# Antibody variants against a Petrotogaceae anti-sigma factor antagonist

The target was an anti-sigma factor antagonist from Petrotogaceae.

Target sequence: MDFTVDFSEKDSYYLIKVEGEIDAYHSATFKQKVKEKFAEPKFTKFVIDMSAVSYIDSAGLGAVVSLLKEARNLNKELVLAGLQSQVRKIFEMTKLDKIVKIVDTVEEA

Starting antibody Fv, numbered sequentially along each chain: VH: QVQLVQSGAEVKKPGSSVKVSCKASGGTFGIYDIHWVRQAPGQGLEWIGRIFPVAGNANYNQKFKGRATITADKSTSTAYMELSSLRSEDTAVYYCARDDSDEGYELAYWGQGTLVTVSS VL: QIQLTQSPSSLSASVGDRVTITCSASSSSTSLYWYQQKPGKAPKAWIYYISNLVSGVPSRFSGSGSGTDYTLTISSLQPEDFATYYCQQEGRRTATFGGGTKVEIK

Modelled complex:
Amino acid sequence: MDFTVDFSEKDSYYLIKVEGEIDAYHSATFKQKVKEKFAEPKFTKFVIDMSAVSYIDSAGLGAVVSLLKEARNLNKELVLAGLQSQVRKIFEMTKLDKIVKIVDTVEEA
Amino acid sequence: QVQLVQSGAEVKKPGSSVKVSCKASGGTFGIYDIHWVRQAPGQGLEWIGRIFPVAGNANYNQKFKGRATITADKSTSTAYMELSSLRSEDTAVYYCARDDSDEGYELAYWGQGTLVTVSS
Amino acid sequence: QIQLTQSPSSLSASVGDRVTITCSASSSSTSLYWYQQKPGKAPKAWIYYISNLVSGVPSRFSGSGSGTDYTLTISSLQPEDFATYYCQQEGRRTATFGGGTKVEIK
């Protein structure tokens, strides 16, 4: 219906594509599905493709912070890619753009 | 530790408005939703709305749309809920509550409550 | 738009009993929570994401559910568990509480 999380392997990293809204309604599912993939052993780099994410709120940001903390504890790298302008503005207003690696496209990750 | 301290009890006449404050301390203000929830005497909890303070956007229970206004002031770490056109059935304890969305908790920290009594 | 129906509205049980409280939602979501409230006090967060205990909640509490039906279970009721329990569900930009279940100790 509108919120999906899809996992795939690339040449040197795991790609997690998210579509829809990362809000209070979806944040539990988002966090759970990404955390499950941190157990994957082949690569330590995880790129979250957010190009199809249209909205994020306080709960979604909290989920991203939680995932970043867990990735750091597991010696994994977490990169966000393709933030739409309205979503990027939220990261900038909260200063989370200063603590999480954000790139314009998955290819730049 | 996160603490939420609310303004004191109020006695109001029907048709007036009330504005309840909720001052947050002991944590980061602005990036966590502040919710407003009320409880009439002997009744259950009723969600009024919430605000995301850094973005300034608020969402409301449809029952209160048009009467409730939720705002936040980042400089004082304070959220406000104003309810207009008060009626006797608005008599309730009004709570503010903050999420702990890093942990996945909704409504994790609660204020002490503010009794609003509406009577003629 | 979310509607939550809790049952029963109240119950009495003895210390040591297994107690189950149900919450039926008009739509399914993993964003389903439980709160404990004692008389004269603000509610406390109790269970999050259907089944995870908030830090400090005794292990005799558990949550479960799938689809639109959710439960809170106390495996061996203790005197301090006398309280009203509320379920709550997050909708898109909104939230709703259930009507509450008052648990009384015999």
């Amino acid at each position: 219906m509108d919120f999906t999380v899809d996992f795939s392997e690339k040449d040197s990293y795991y790609l997690i594509k998210v579509e829809g809204e990362i809000d209070a309604y979806h944040s539990a599912t988002f966090k759970q599905k990404v955390k499950e993939k941190f157990a994957e052993p082949k690569f330590t780099k995880f790129v979250i493709d957010m190009s199809a994410v249209s909205y994020i709120d306080s709960a979604g940001l909290g989920a991203v912070v939680s995932l970043l903390k867990e990735a750091r504890n597991l010696n994994k790298e977490l990169v966000l890619a393709g933030l739409q302008s309205q979503v990027r503005k939220i990261f900038e207003m909260t200063k989370l753009d200063k603590i999480v690696k954000i790139v314009d496209t998955v290819e730049e990750a | 530790q996160v603490q939420l301290v609310q303004s004191g009890a109020e006695v109001k006449k029907p048709g007036s408005s009330v504005k309840v404050s909720c001052k947050a301390s002991g944590g980061t203000f602005g990036i966590y939703d502040i919710h407003w929830v009320r409880q009439a005497p002997g009744q259950g909890l009723e969600w009024i709305g919430r605000i995301f303070p850094v973005a300034g956007n608020a969402n409301y229970n449809q029952k209160f749309k048009g009467r409730a206004t939720i705002t936040a002031d980042k400089s004082t770490s304070t959220a406000y809920m104003e309810l207009s056109s008060l009626r006797s059935e608005d008599t309730a304890v009004y709570y503010c509550a903050r999420d702990d969305s890093d942990e996945g908790y909704e409504l994790a920290y609660w204020g002490q409550g503010t009794l609003v009594t509406v009577s003629s | 738009q979310i509607q939550l129906t809790q049952s029963p509205s109240s119950l009495s049980a003895s210390v040591g009993d297994r107690v189950t409280i149900t919450c039926s939602a008009s739509s399914s979501s993993t964003s389903l929570y439980w709160y404990q409230q004692k008389p004269g006090k603000a509610p406390k967060a109790w269970i999050y994401y259907i089944s995870n205990l908030v830090s400090g909640v005794p292990s005799r509490f558990s949550g479960s559910g799938s689809g639109t039906d959710y439960t809170l279970t106390i495996s061996s009721l203790q005197p301090e568990d006398f309280a009203t329990y509320y379920c709550q569900q997050e909708g898109r930009r909104t939230a709703t509480f259930g009507g509450g279940t008052k648990v009384e100790i015999k």

All structures and binding outcomes described here were computed, not measured.

## Round 1: VH G30→N

With VH G30→N in CDR-H1, predicted affinity stayed about level, and the starting design remained the incumbent. Glycine had made no steady contact with the target, and asparagine only grazed target M93, apparently too lightly to matter.

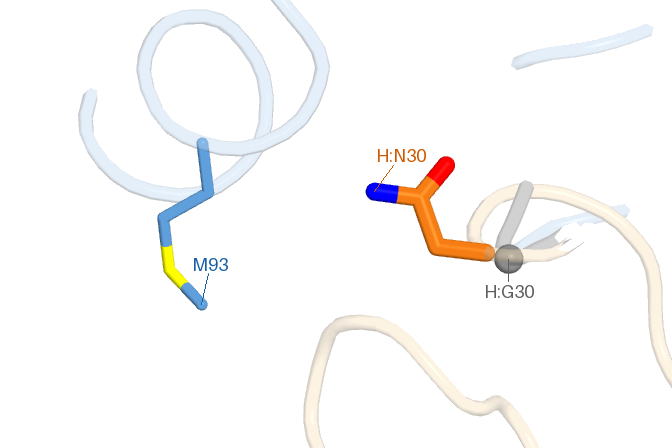
VH G30→N near target M93, with the old side chain in gray, the new one in orange and target residues in blue. Here and below, any dashes link polar atoms that lie close in one sampled model; the text counts only contacts that most of the models share.

## Round 2: VH S101→E

VH S101→E, in CDR-H3, ranked far lower than the incumbent and was dropped. Serine had hydrogen-bonded to the backbone of target S58, whereas the glutamate variant could not be placed reliably. A longer, charged side chain that cannot donate a hydrogen bond probably fitted poorly so close to the target's backbone.

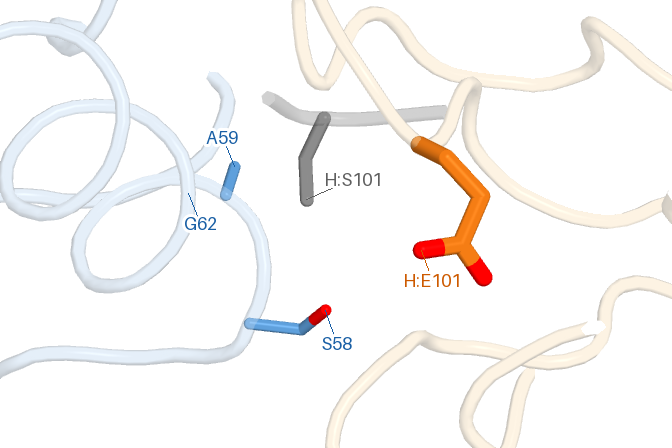
VH S101→E, laid onto the earlier design's pose, with target S58, A59 and G62.

## Round 3: VH Y32→F

The calculation was indifferent to VH Y32→F in CDR-H1, so tyrosine stayed. Either ring merely brushed target S58, suggesting that the hydroxyl contributed little. Nearby, VH I31 gained contact with target L61, while VH F52 lost its packing against target D57 and I90.

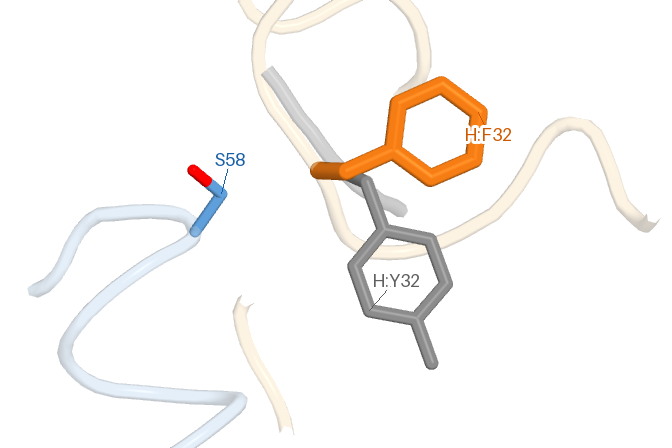
VH Y32→F beside target S58.

## Round 4: VH F52→D

Predicted affinity fell sharply with VH F52→D in CDR-H2, and the incumbent stood. Phenylalanine had rested against target D57, S58, L61 and I90. With aspartate, no dependable arrangement of the complex emerged. The change likely removed useful nonpolar packing while bringing a negative charge close to target D57.

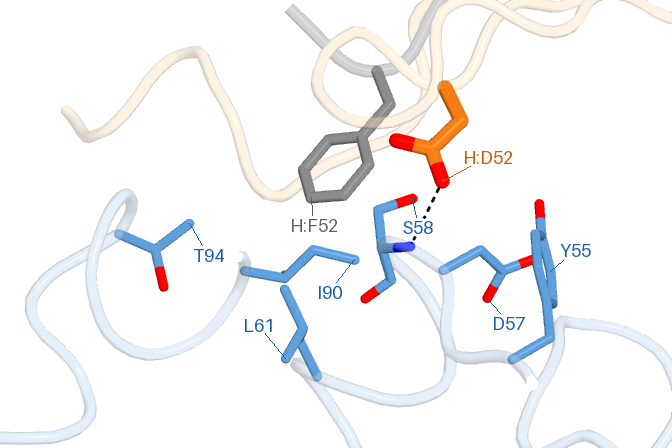
VH F52→D with target Y55, D57, S58, L61, I90 and T94.

## Round 5: VH A55→V

VH A55→V, in CDR-H2, was strongly favored by the calculation and became the incumbent. Alanine had scarcely reached target I90, but valine packed against it. Its two extra methyl groups plausibly filled a gap beside this hydrophobic helix residue. VH F52 gave up its own contact with target I90, and VH D102 gained one with target G62.

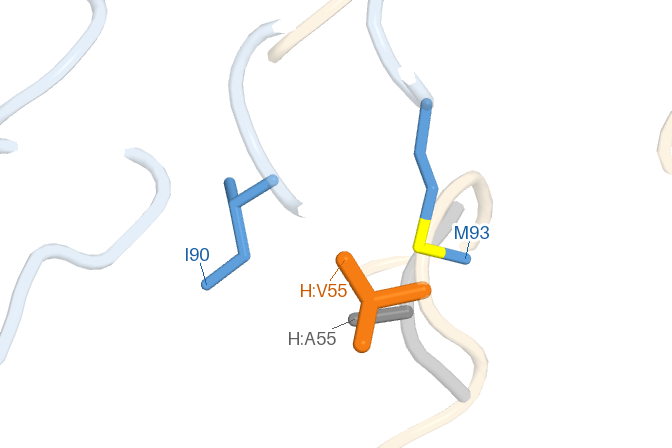
VH A55→V beside target I90 and M93.

## Round 6: VH D102→I

Predicted affinity rose with VH D102→I in CDR-H3, and the change was carried forward alongside VH V55. Aspartate had lain against target G62 and V65 and formed a salt bridge with target K69. Isoleucine lost the bridge, but extended the packing to target S66 and kept the backbone hydrogen bond to that residue. Covering this helix face with a nonpolar side chain seemed to be worth more than the charge pair.

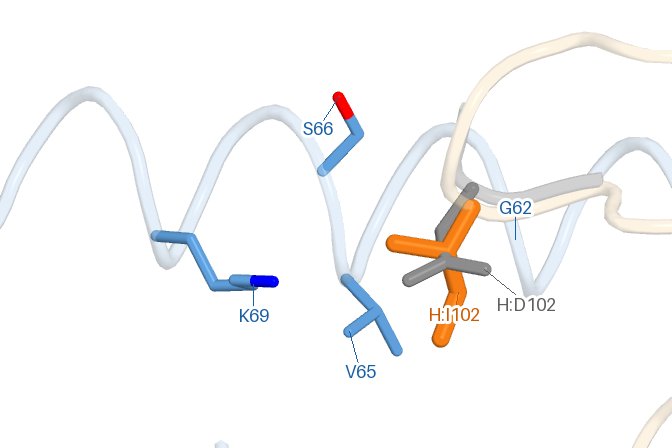
VH D102→I with target G62, V65, S66 and K69.

## Round 7: VL S29→N

VL S29→N, in CDR-L1, ranked about even with the incumbent and was not kept. Asparagine lay against target Y25, a loop residue, much as serine had. A new contact between VH I31 and target L96 brought no evident advantage.

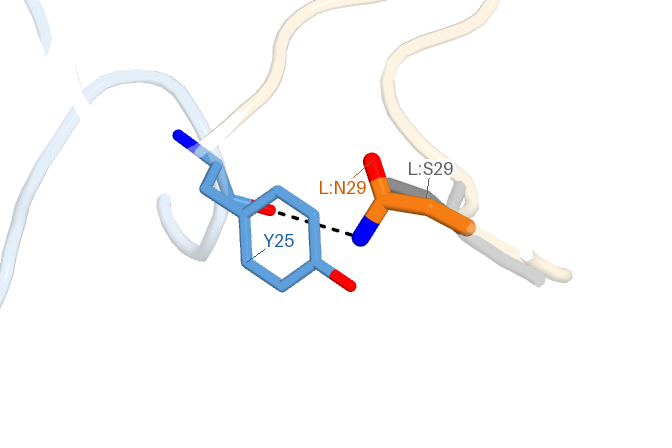
VL S29→N beside target Y25.

## Round 8: VL G91→V

The CDR-L3 change VL G91→V was inferior by the score, so glycine stayed. Glycine had lightly touched target Y25, while valine made no lasting contact. Hydrogen bonds also disappeared between VL T30 and target T29, VL S31 and the target Y25 backbone, and the VH I102 backbone and target S66. The branched side chain may have shifted the surrounding loops.

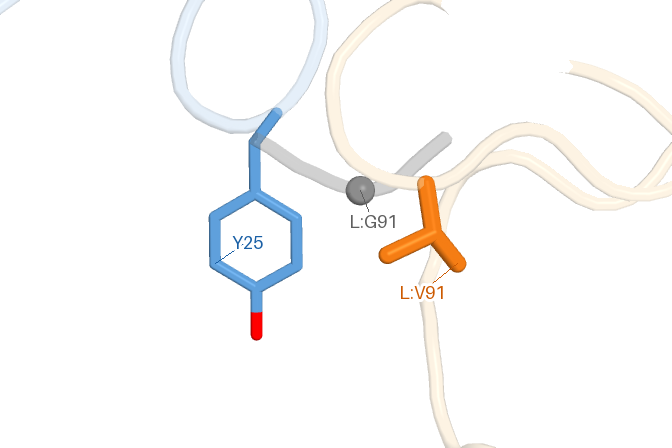
VL G91→V near target Y25.

## Round 9: VL S29→W

VL S29→W, in CDR-L1, ranked lower and was set aside. Tryptophan packed against target Y25, as serine had. Elsewhere, the backbones of VH I31 and D33 lost their hydrogen bonds to target S58, although VH D33 formed a different one to it. The VH I102 backbone also lost its bond to target S66. Since asparagine had been tolerated, the much larger ring perhaps nudged the whole antibody out of position.

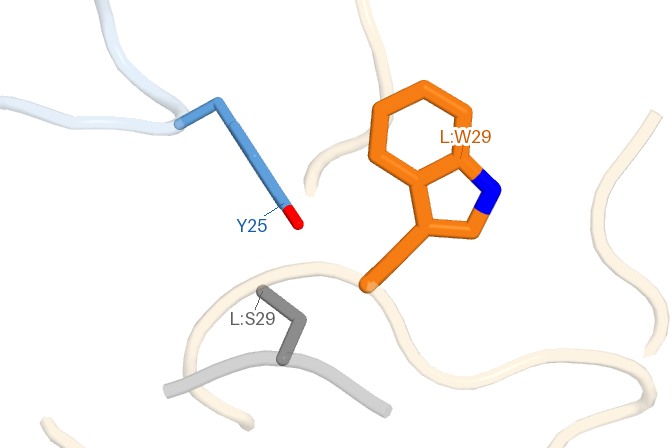
VL S29→W beside target Y25, with the old binder laid onto the new pose.

## Round 10: VH G104→L

The calculation heavily disfavored VH G104→L in CDR-H3, and the incumbent held. Glycine had only skimmed target K31, whereas leucine pressed against target K31, G62 and A63. However, VH I31 and S101 lost their hydrogen bonds with target S58, and VH I102 lost contact with target V65. A new bond from VH D33 to target S58 did not compensate. Leucine probably acted as a wedge, making its own contacts at the expense of others.

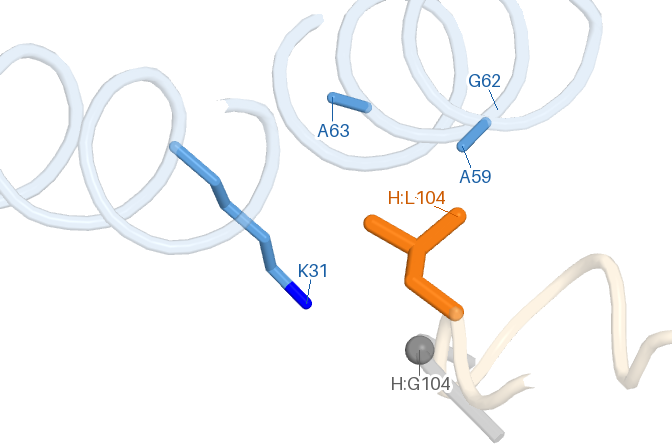
VH G104→L with target K31, A59, G62 and A63.

## Round 11: VL S29→T

Predicted affinity was essentially unchanged by VL S29→T in CDR-L1, and serine was retained. Threonine touched target Y25 more faintly. The VH I102 backbone bond to target S66 was lost, as was a salt bridge from VL R93 to target D23, suggesting that neither was decisive.

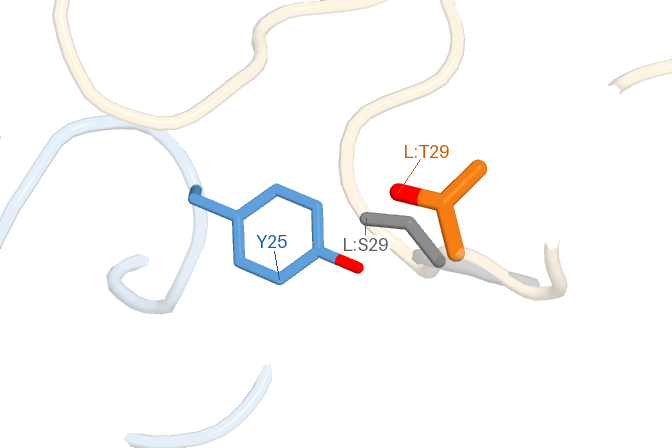
VL S29→T beside target Y25.

## Round 12: VH F52→T

VH F52→T, in CDR-H2, ranked far worse and was discarded. In the incumbent, phenylalanine packed against target S58 and L61, but threonine hardly reached S58. VH I31 and S101 lost their hydrogen bonds with that target serine, while VH D33 gained one. Because neutral threonine fared badly just as aspartate had, the missing ring was the likeliest shared cause.

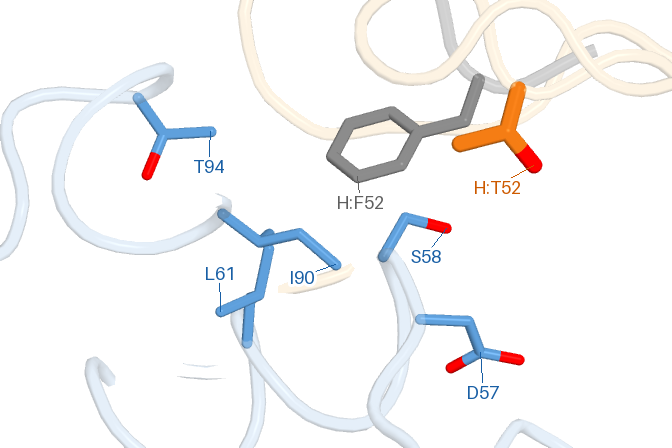
VH F52→T with target D57, S58, L61, I90 and T94.

## Round 13: VH I102→H

With VH I102→H in CDR-H3, predicted affinity fell steeply, so isoleucine stayed. Histidine still met target G62 and V65 but lost both the packing and the backbone hydrogen bond at target S66. The contacts of VH I31 with target L61, VH V54 with target T94 and VL R93 with target D23 also vanished. A flat, polar ring presumably matched this helix surface less well than a branched aliphatic chain.

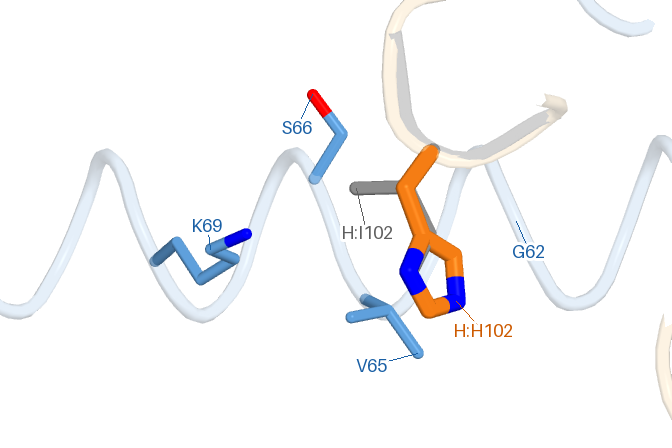
VH I102→H with target G62, V65, S66 and K69.

## Round 14: VL Y49→W

VL Y49→W, in CDR-L2, was neither superior nor inferior by the score and was not adopted. Both rings lay against target A28 and K31, but only tyrosine hydrogen-bonded to the lysine. That bond appeared dispensable when aromatic packing remained.

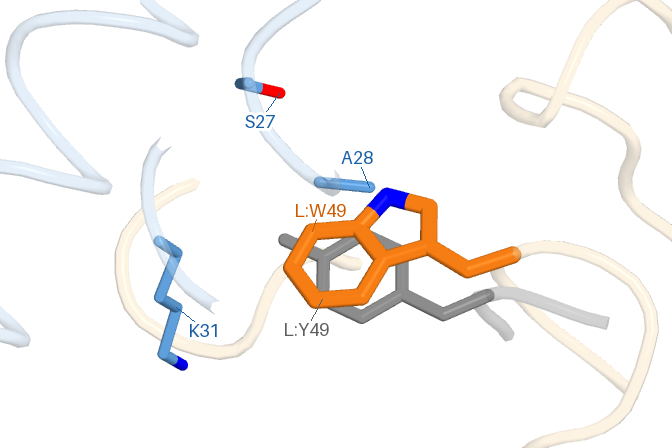
VL Y49→W with target S27, A28 and K31.

## Round 15: VH I31→F

The CDR-H1 change VH I31→F roughly tied with the incumbent, which stayed in place. Phenylalanine preserved the backbone hydrogen bond to target S58 and the packing against target L61 and T94, and it also reached target G62 and L96. Those gains may have been offset as VH V54 lost contact with target T94 and VH I102 lost its backbone bond to target S66.

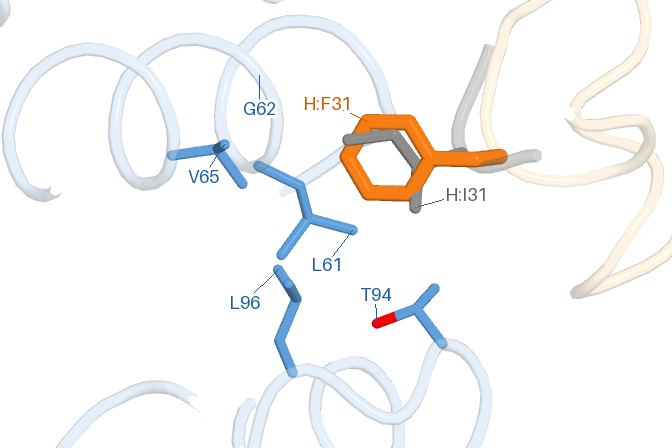
VH I31→F with target L61, G62, V65, T94 and L96.

## VH A55→V/D102→I and the target's preferences

The best design overall carried VH A55→V/D102→I. It ranked far higher than the start, and its interface was predicted with confidence.

Final sequences: VH: QVQLVQSGAEVKKPGSSVKVSCKASGGTFGIYDIHWVRQAPGQGLEWIGRIFPVVGNANYNQKFKGRATITADKSTSTAYMELSSLRSEDTAVYYCARDDSIEGYELAYWGQGTLVTVSS VL: QIQLTQSPSSLSASVGDRVTITCSASSSSTSLYWYQQKPGKAPKAWIYYISNLVSGVPSRFSGSGSGTDYTLTISSLQPEDFATYYCQQEGRRTATFGGGTKVEIK

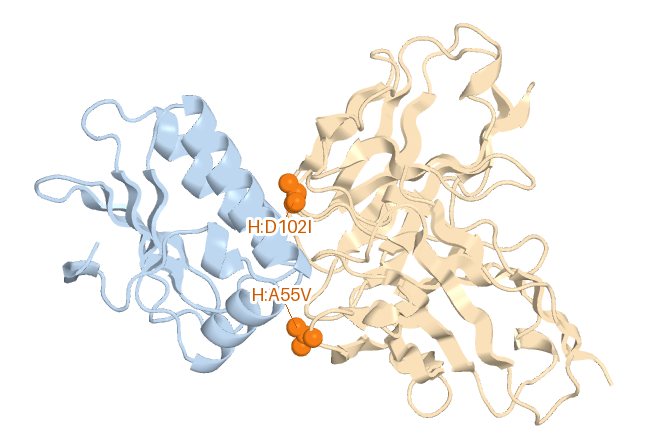
The whole final complex, with the target in pale blue, the binder in pale orange and the side chains of VH A55→V/D102→I as orange spheres.

The predictions favored branched, nonpolar side chains against the target's helices: VH V55 on target I90 and M93, and VH I102 on target G62, V65 and S66. Around target S58, they favored keeping the aromatic ring of VH F52 and the small hydrogen-bonding side chain of VH S101. VH position 31 accepted either isoleucine or phenylalanine.

On the light chain, either tyrosine or tryptophan served at VL 49, and small polar residues suited VL 29. VL S28, T30 and S31 supplied hydrogen bonds around target A24, Y25 and T29, while VL R92 and R93 paired with the acidic patch at target E21 and D23, although none of these was varied.

The calculation disfavored small polar or acidic replacements for VH F52, glutamate at VH 101, histidine at VH 102 and tryptophan at VL 29. It also preferred glycine to the larger residues tried at VH 104 and VL 91, where added bulk came with the loss of hydrogen bonds elsewhere in the interface.